Client: The target is a Fur family transcriptional regulator from Nitrosophilus, possibly just one domain of it.

Target sequence: MGEIIELLKEKKLKATPQRLAILNYLNHKTHPTIEEIFEEIRKSFPSISLATIYKNINTLKDVGIVMELNPGGKLKYDININPHFHGVCEKCGNIEDFYDEDVIKACKDKLKKSMNKNIDRLNITLSMVCEKCAKA

Starting binder: DVYYVRVYIYRNGEEVGVIDYPADNFTDEDFDEIFEFLADPLDQYSPGAQLRFRLEFYDSKGRMLLELDIYVTKN

The predicted pose of the binder on its target:
Amino acid sequence: MGEIIELLKEKKLKATPQRLAILNYLNHKTHPTIEEIFEEIRKSFPSISLATIYKNINTLKDVGIVMELNPGGKLKYDININPHFHGVCEKCGNIEDFYDEDVIKACKDKLKKSMNKNIDRLNITLSMVCEKCAKA
Amino acid sequence: DVYYVRVYIYRNGEEVGVIDYPADNFTDEDFDEIFEFLADPLDQYSPGAQLRFRLEFYDSKGRMLLELDIYVTKN
């Protein structure tokens, strides 16, 4: 809870009840769709519109608090609270979180050199075969 | 094996361009050239512009292998 409030404050966003509810739900790492977010949030905010969910998600995405994921079907969403990147299984569509900060830093450093520019933010999503689909 | 790269360019949150890099013998050096080439759009924009490059890397079957979302502010 406190980490989410600090993340919003750091990005100069108001910690509204709706934003806190959305981000707390995303922190379950279930990678929900917009529809799943809407259904969960309206349990606590029955009058909330889908348009309001979209607006909040887009605002949070624009500042880098929320990551948008494209697993080949409907778009999915995750909170960017700890540095990580995602893998999408090409066989089953499952989304895996990877918390290797060294990989992220190496990619940013390479891009900085290749583009000769400082990178404000980098989101990485790769296609892979998960352990289960690789006969784990 | 990357066969095709599509780059979406956004300025201050608005899509302002799409660039396609079709492959003919796509190599690691071709990747470096793409990233160096992204500097050209940056030179066209005013200082302080917020740029976003969304790169989609595809194989020969049209499957997305990798997506990079790169945020840069023009100085």

Consultant: Every structure and outcome here is a computer prediction, with nothing measured in a lab.

Client: What does Y71V do in the binder?

Consultant: It scores level with the starting design. Position 71 lies on the binder's fourth strand, which pairs with a target strand through backbone hydrogen bonds. Valine keeps the bonds to target D120 and R121 and packs against both, so the ring seems dispensable here. The start remains the working design.

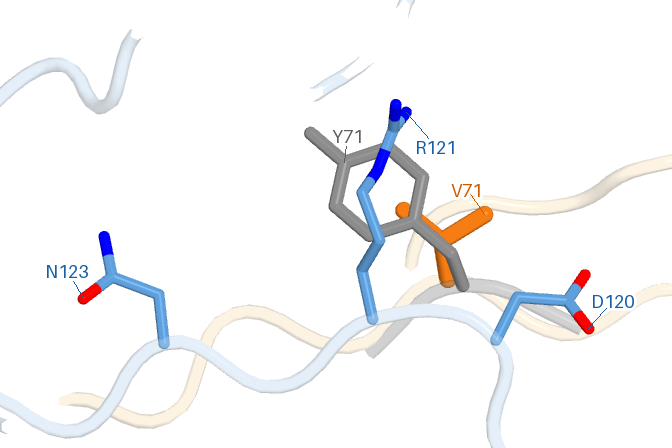
Y71V beside target D120, R121 and N123, with the old side chain gray, the new one orange and target residues blue. The close-ups each come from a single predicted structure, whose polar contacts are dashed; the text follows the consensus of the predictions, so the two can differ.

Client: How about F35M, E36D and D69E together?

Consultant: Computed binding holds steady, and none is kept. On the binder's first helix, M35 touches target L111 and S114, as phenylalanine does, and adds M115. Position 36 only grazes target S114 either way. On the fourth strand, E69 adds a hydrogen bond to target N123, but the extra contacts bring no net gain.

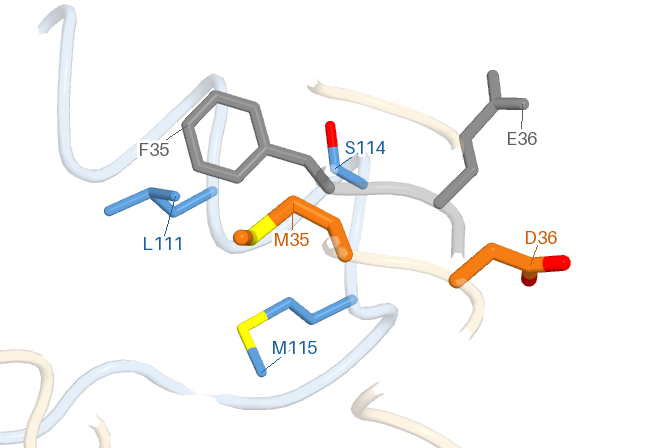
F35M and E36D with target L111, S114 and M115.

Client: And E67M with L68Y?

Consultant: This mutant scores below the working design, with no reliable bound structure. In the working design, E67 pairs its backbone with target T125 and L68 rests against target I124. A bulky tyrosine may fit that spot poorly, though I can't separate the two changes.

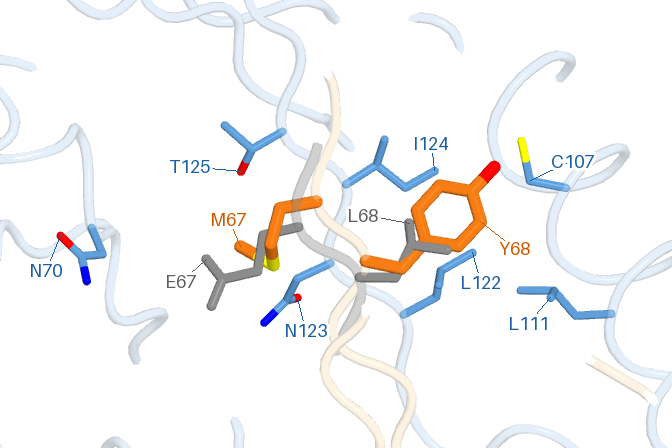
L68Y and E67M near target residues including L122, N123, I124 and T125.

Client: What happens with G17R?

Consultant: The score hardly moves, so glycine stays. Position 17 is on the binder's second strand, where neither residue makes lasting contact with the target.

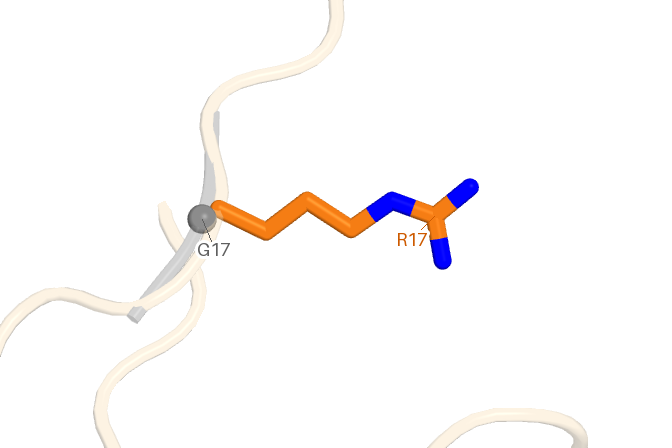
G17R, with the old binder overlaid on the new pose and no target residue near enough to draw.

Client: What about D69Y and Y71Q?

Consultant: Computed binding is essentially unchanged, and neither carries forward. Y69 still pairs with target N123, and Q71 with target D120 and R121. These bonds use backbone atoms, which probably explains why quite different side chains can serve.

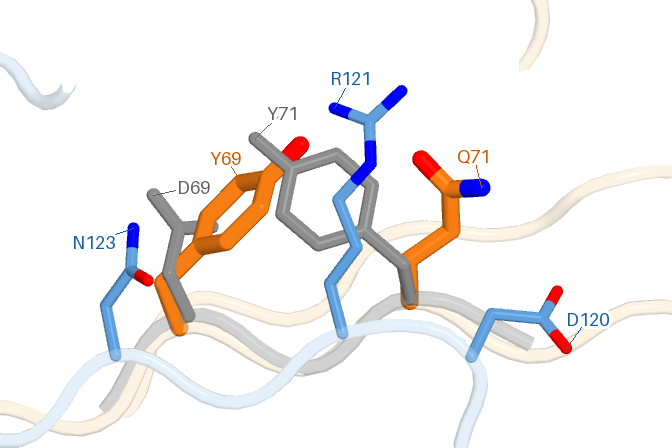
Y71Q and D69Y alongside target D120, R121 and N123.

Client: Suppose we combine F35L and D69N.

Consultant: Computed binding goes up, and this becomes the working design. L35 keeps the contacts with target L111 and S114 and reaches M115, a good chemical match for a largely hydrophobic helix face. N69 sheds a negative charge and keeps its backbone bond to target N123, though it no longer packs there. Methionine at 35 also reaches M115 in a mutant that gains nothing, so that contact alone doesn't explain the result.

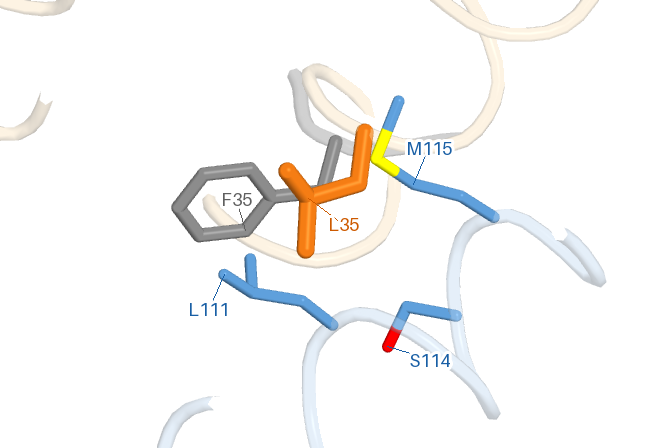
F35L against target L111, S114 and M115.

Client: How do R63E, I70L and T73L fare?

Consultant: They score below the working design. E63, in a binder loop, puts a negative charge near target E90. On the fourth strand, L70 keeps target L111 but trades I119 for L122, while L73 loses both kinds of hydrogen bond that threonine makes with target D120. Any of the three could contribute.

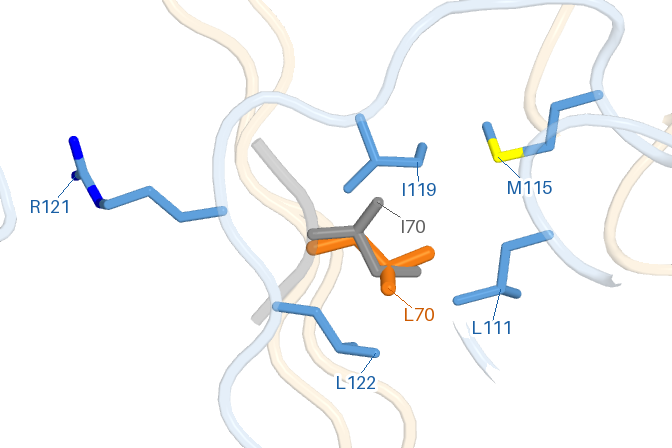
I70L among target L111, M115, I119, R121 and L122.

Client: What does Q50L do?

Consultant: It ties with the working design and isn't kept. On the binder's third strand, glutamine has no steady target contact, and leucine just brushes target V63. Binder T73 also loses its hydrogen bonds to target D120, with no clear net cost.

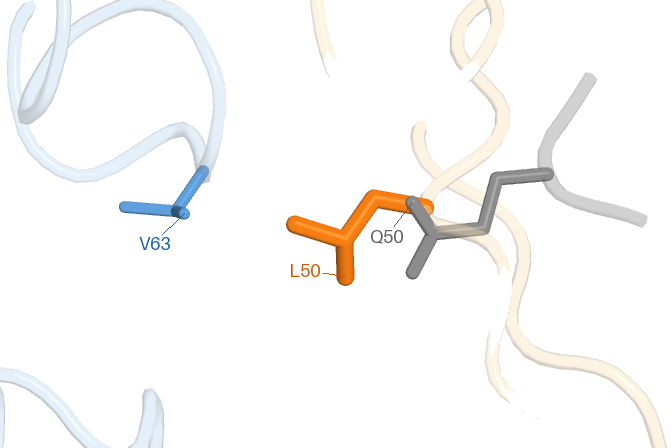
Q50L near target V63.

Client: And V72T?

Consultant: Computed binding stays about where it is. Valine, on the fourth strand, lightly touches the target stretch from K117 to D120. Threonine's hydroxyl allows a hydrogen bond to the backbone of target N118, but binder L42 loses its packing on target K117. The two may cancel, and valine stays.

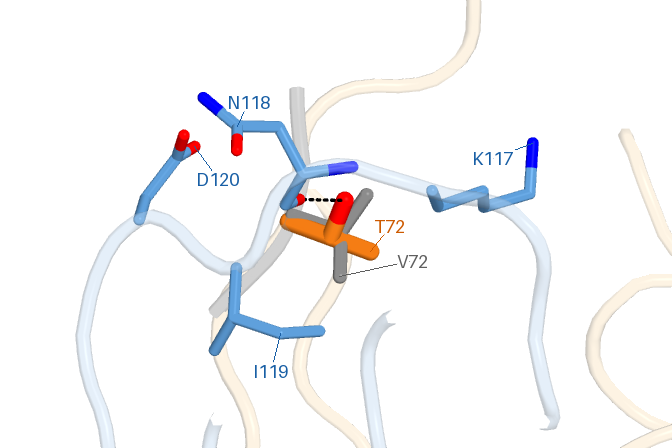
V72T beside target K117, N118, I119 and D120.

Client: What comes of E36Q, P41V and L42V?

Consultant: The mutant scores above the working design and replaces it. All three lie on the first helix. Q36 still grazes target S114, V41 has no steady target contact, and V42 packs against target K117 as leucine does. Elsewhere, binder L38 takes over from F53 in touching target M115, and binder M64 gains a backbone bond to target S127. Removing proline may help the helix settle, but no single change can be credited.

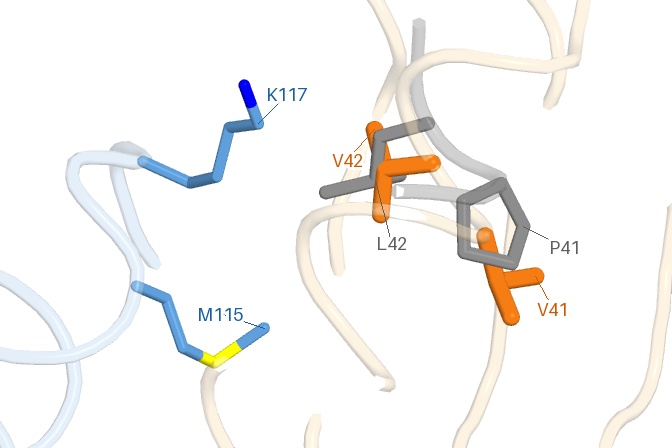
L42V and P41V with target M115 and K117.

Client: How about V42E, D43Q and L68R?

Consultant: Computed binding goes down sharply, and no dependable complex is predicted. The changes remove V42's hydrophobic contact with target K117, the charge D43 needs for its salt bridge to that lysine, and the leucine lying against target I124. Arginine seems ill suited to that nonpolar spot, although the blame may be shared.

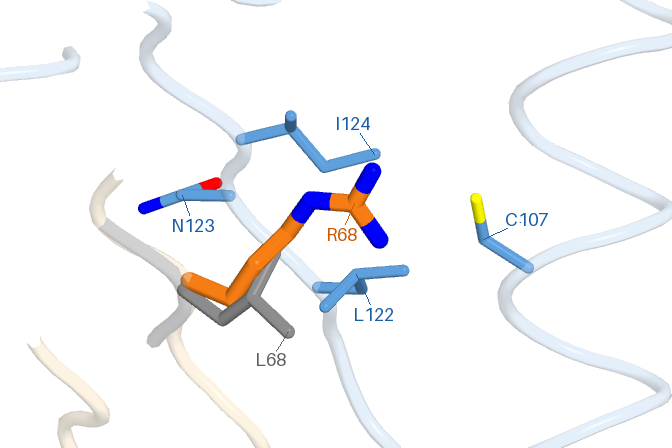
L68R, overlaid on the earlier design's pose, with target C107, L122, N123 and I124.

Client: What about L38F with N75R?

Consultant: There is no real difference in score, so neither is kept. On the first helix, F38 packs against target M115 just as leucine does, while binder F31 shifts from target K110 to L111. At the binder's tail, position 75 only skims target N118 with either side chain.

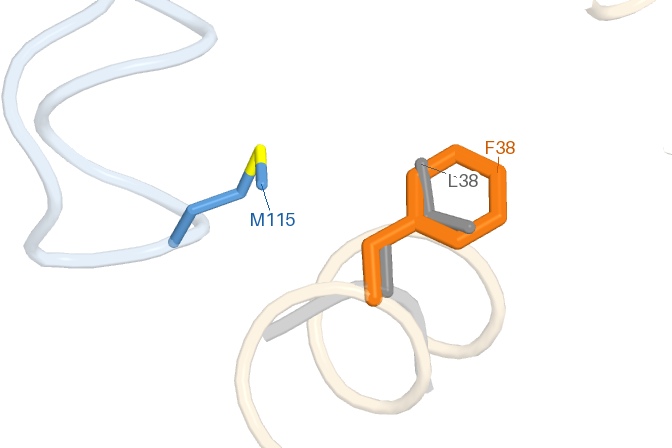
L38F next to target M115, with the old binder overlaid on the new pose.

Client: And L66Q, Y71W and V72A?

Consultant: That mutant scores far below the working design, and its placement on the target is uncertain. All three are on the pairing strand. Q66 puts a polar group where leucine covers target L126, W71 adds bulk where tyrosine meets target R121, and A72 trims a lightly contacting valine. Losing the hydrophobic partner for L126 is a plausible cause, but it isn't tested alone.

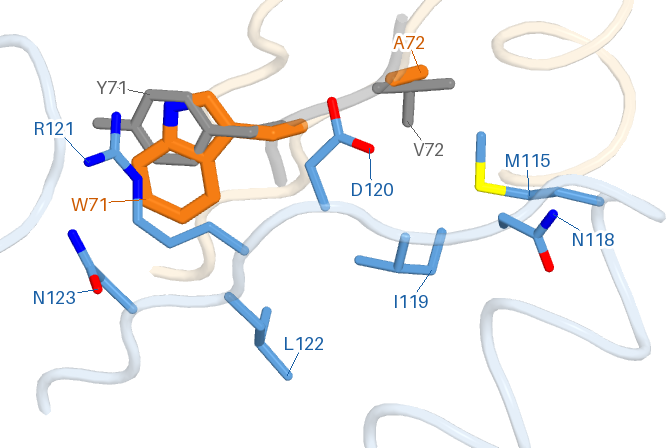
Y71W and V72A, overlaid on the earlier design's pose, with target M115 and N118 through N123.

Client: What do D43Y, R63K and L68I give?

Consultant: Computed binding goes down. Y43 gives up the salt bridge to target K117, and binder M64 loses its backbone bond to target S127. K63 forms a salt bridge with target E90, apparently not enough to compensate. I68 still packs against target I124, so the lost bonds are the more visible suspects, though isoleucine's different shape could matter too.

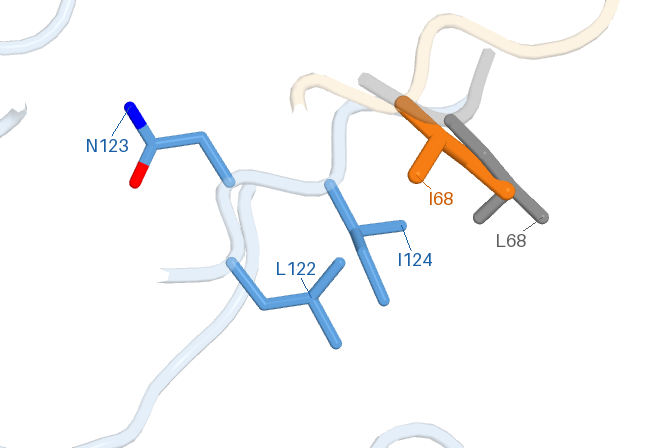
L68I with target L122, N123 and I124.

Client: What does Y71V do on the current working design?

Consultant: Again the score is about even. Valine preserves the backbone pairing with target D120 and R121 and packs on both, apparently doing as much as the ring. Tyrosine stays.

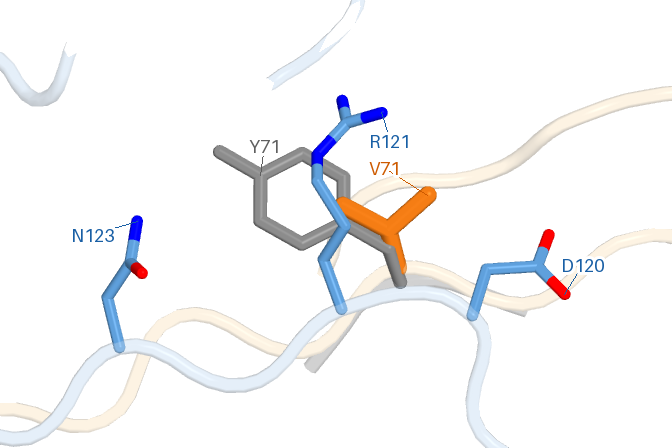
Y71V alongside target D120, R121 and N123.

Client: How about A39G with Q50L?

Consultant: Computed binding goes up, and both join the working design. Glycine removes the first-helix methyl group that touches target M115. Binder L38 also leaves that methionine, while binder F53 and I70 now pack against it, and L50 settles on the hydrophobic target V63. Q50L alone is neutral in an earlier design, so the extra room at 39 may allow this repacking, or the two changes may depend on each other.

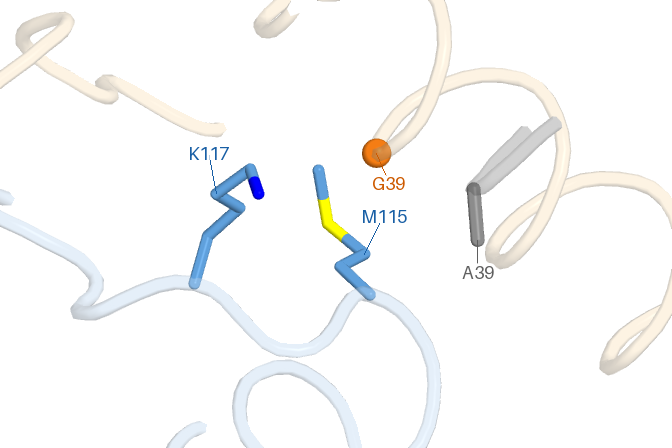
A39G near target M115 and K117.

Client: And D1G?

Consultant: It scores above the working design and carries forward. Neither residue at the binder's first position has steady contact with the target, so the contacts don't explain the gain.

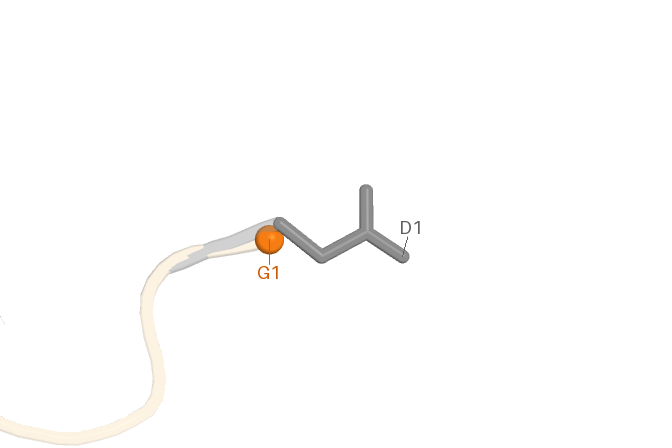
D1G, with no target residue close enough to be shown.

Client: What happens with L50Y and L68E?

Consultant: Computed binding goes down. Y50 keeps target V63 and reaches K11, but E68 leaves target I124 and lies against L122, bringing a charge to a nonpolar surface. Binder Y71 also loses its packing on target V63 and its hydrogen bond to the target K61 backbone, and binder V72 loses target K117. The glutamate looks unfavorable, though the new tyrosine might also disturb Y71.

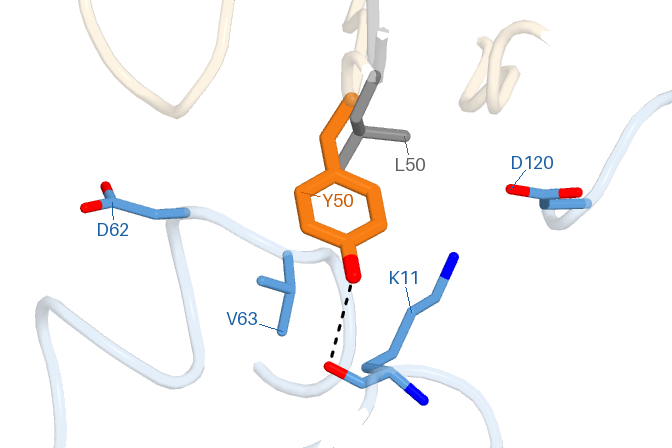
L50Y with target K11, D62, V63 and D120.

Client: What about V42I and Y71R?

Consultant: The pair scores below the working design. I42 still packs on target K117. R71 keeps the strand pairing but brings a positive charge close to target R121, and it loses tyrosine's contacts with target K61, V63 and G64. Binder L50 comes off target V63 too. Since valine and glutamine are tolerated at 71 in earlier designs, repulsion is a reasonable guess, though V42I may contribute.

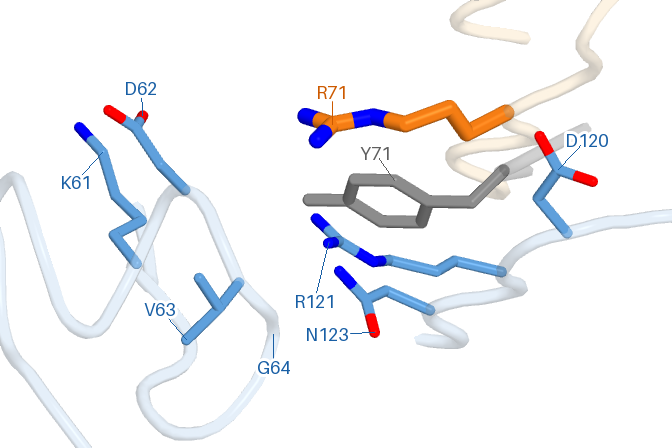
Y71R among target K61, D62, V63, G64, D120, R121 and N123.

Client: Which design comes out best overall?

Consultant: The one carrying D1G, F35L, E36Q, A39G, P41V, L42V, Q50L and D69N. It scores far above the start, and its interface is predicted with confidence.

Its sequence is: GVYYVRVYIYRNGEEVGVIDYPADNFTDEDFDEILQFLGDVVDQYSPGALLRFRLEFYDSKGRMLLELNIYVTKN

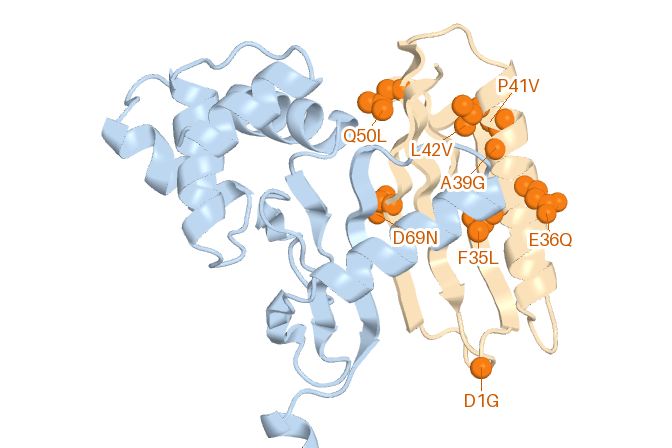
The whole final complex, with the target pale blue, the binder pale orange and side chains that differ from the start as orange spheres.

Client: So what does this target want from a binder?

Consultant: The predictions favor a strand that pairs with target D120 to S127, through the backbone of binder L65, E67, N69, Y71 and T73. Between these, hydrophobic side chains carry the packing: L66 on target L126, L68 on I124, and I70 on L111, M115 and I119. Positions 69 and 71 accept several side chains, although Y71 joins L50 at target V63 in the best design.

They also favor hydrophobic cover for the target's helix, with binder L35 on L111, S114 and M115, binder F53 on M115, and perhaps room left by G39. Around that patch, acidic binder D32 and D43 pair with target K110 and K117, and binder V42 and V72 pack along K117.

The predictions count against mutants that replace L68, make 66 polar, remove the acid at 43, or put like charges beside target R121 or E90. Each of those changes comes bundled with others, so treat them as likely hazards rather than established rules.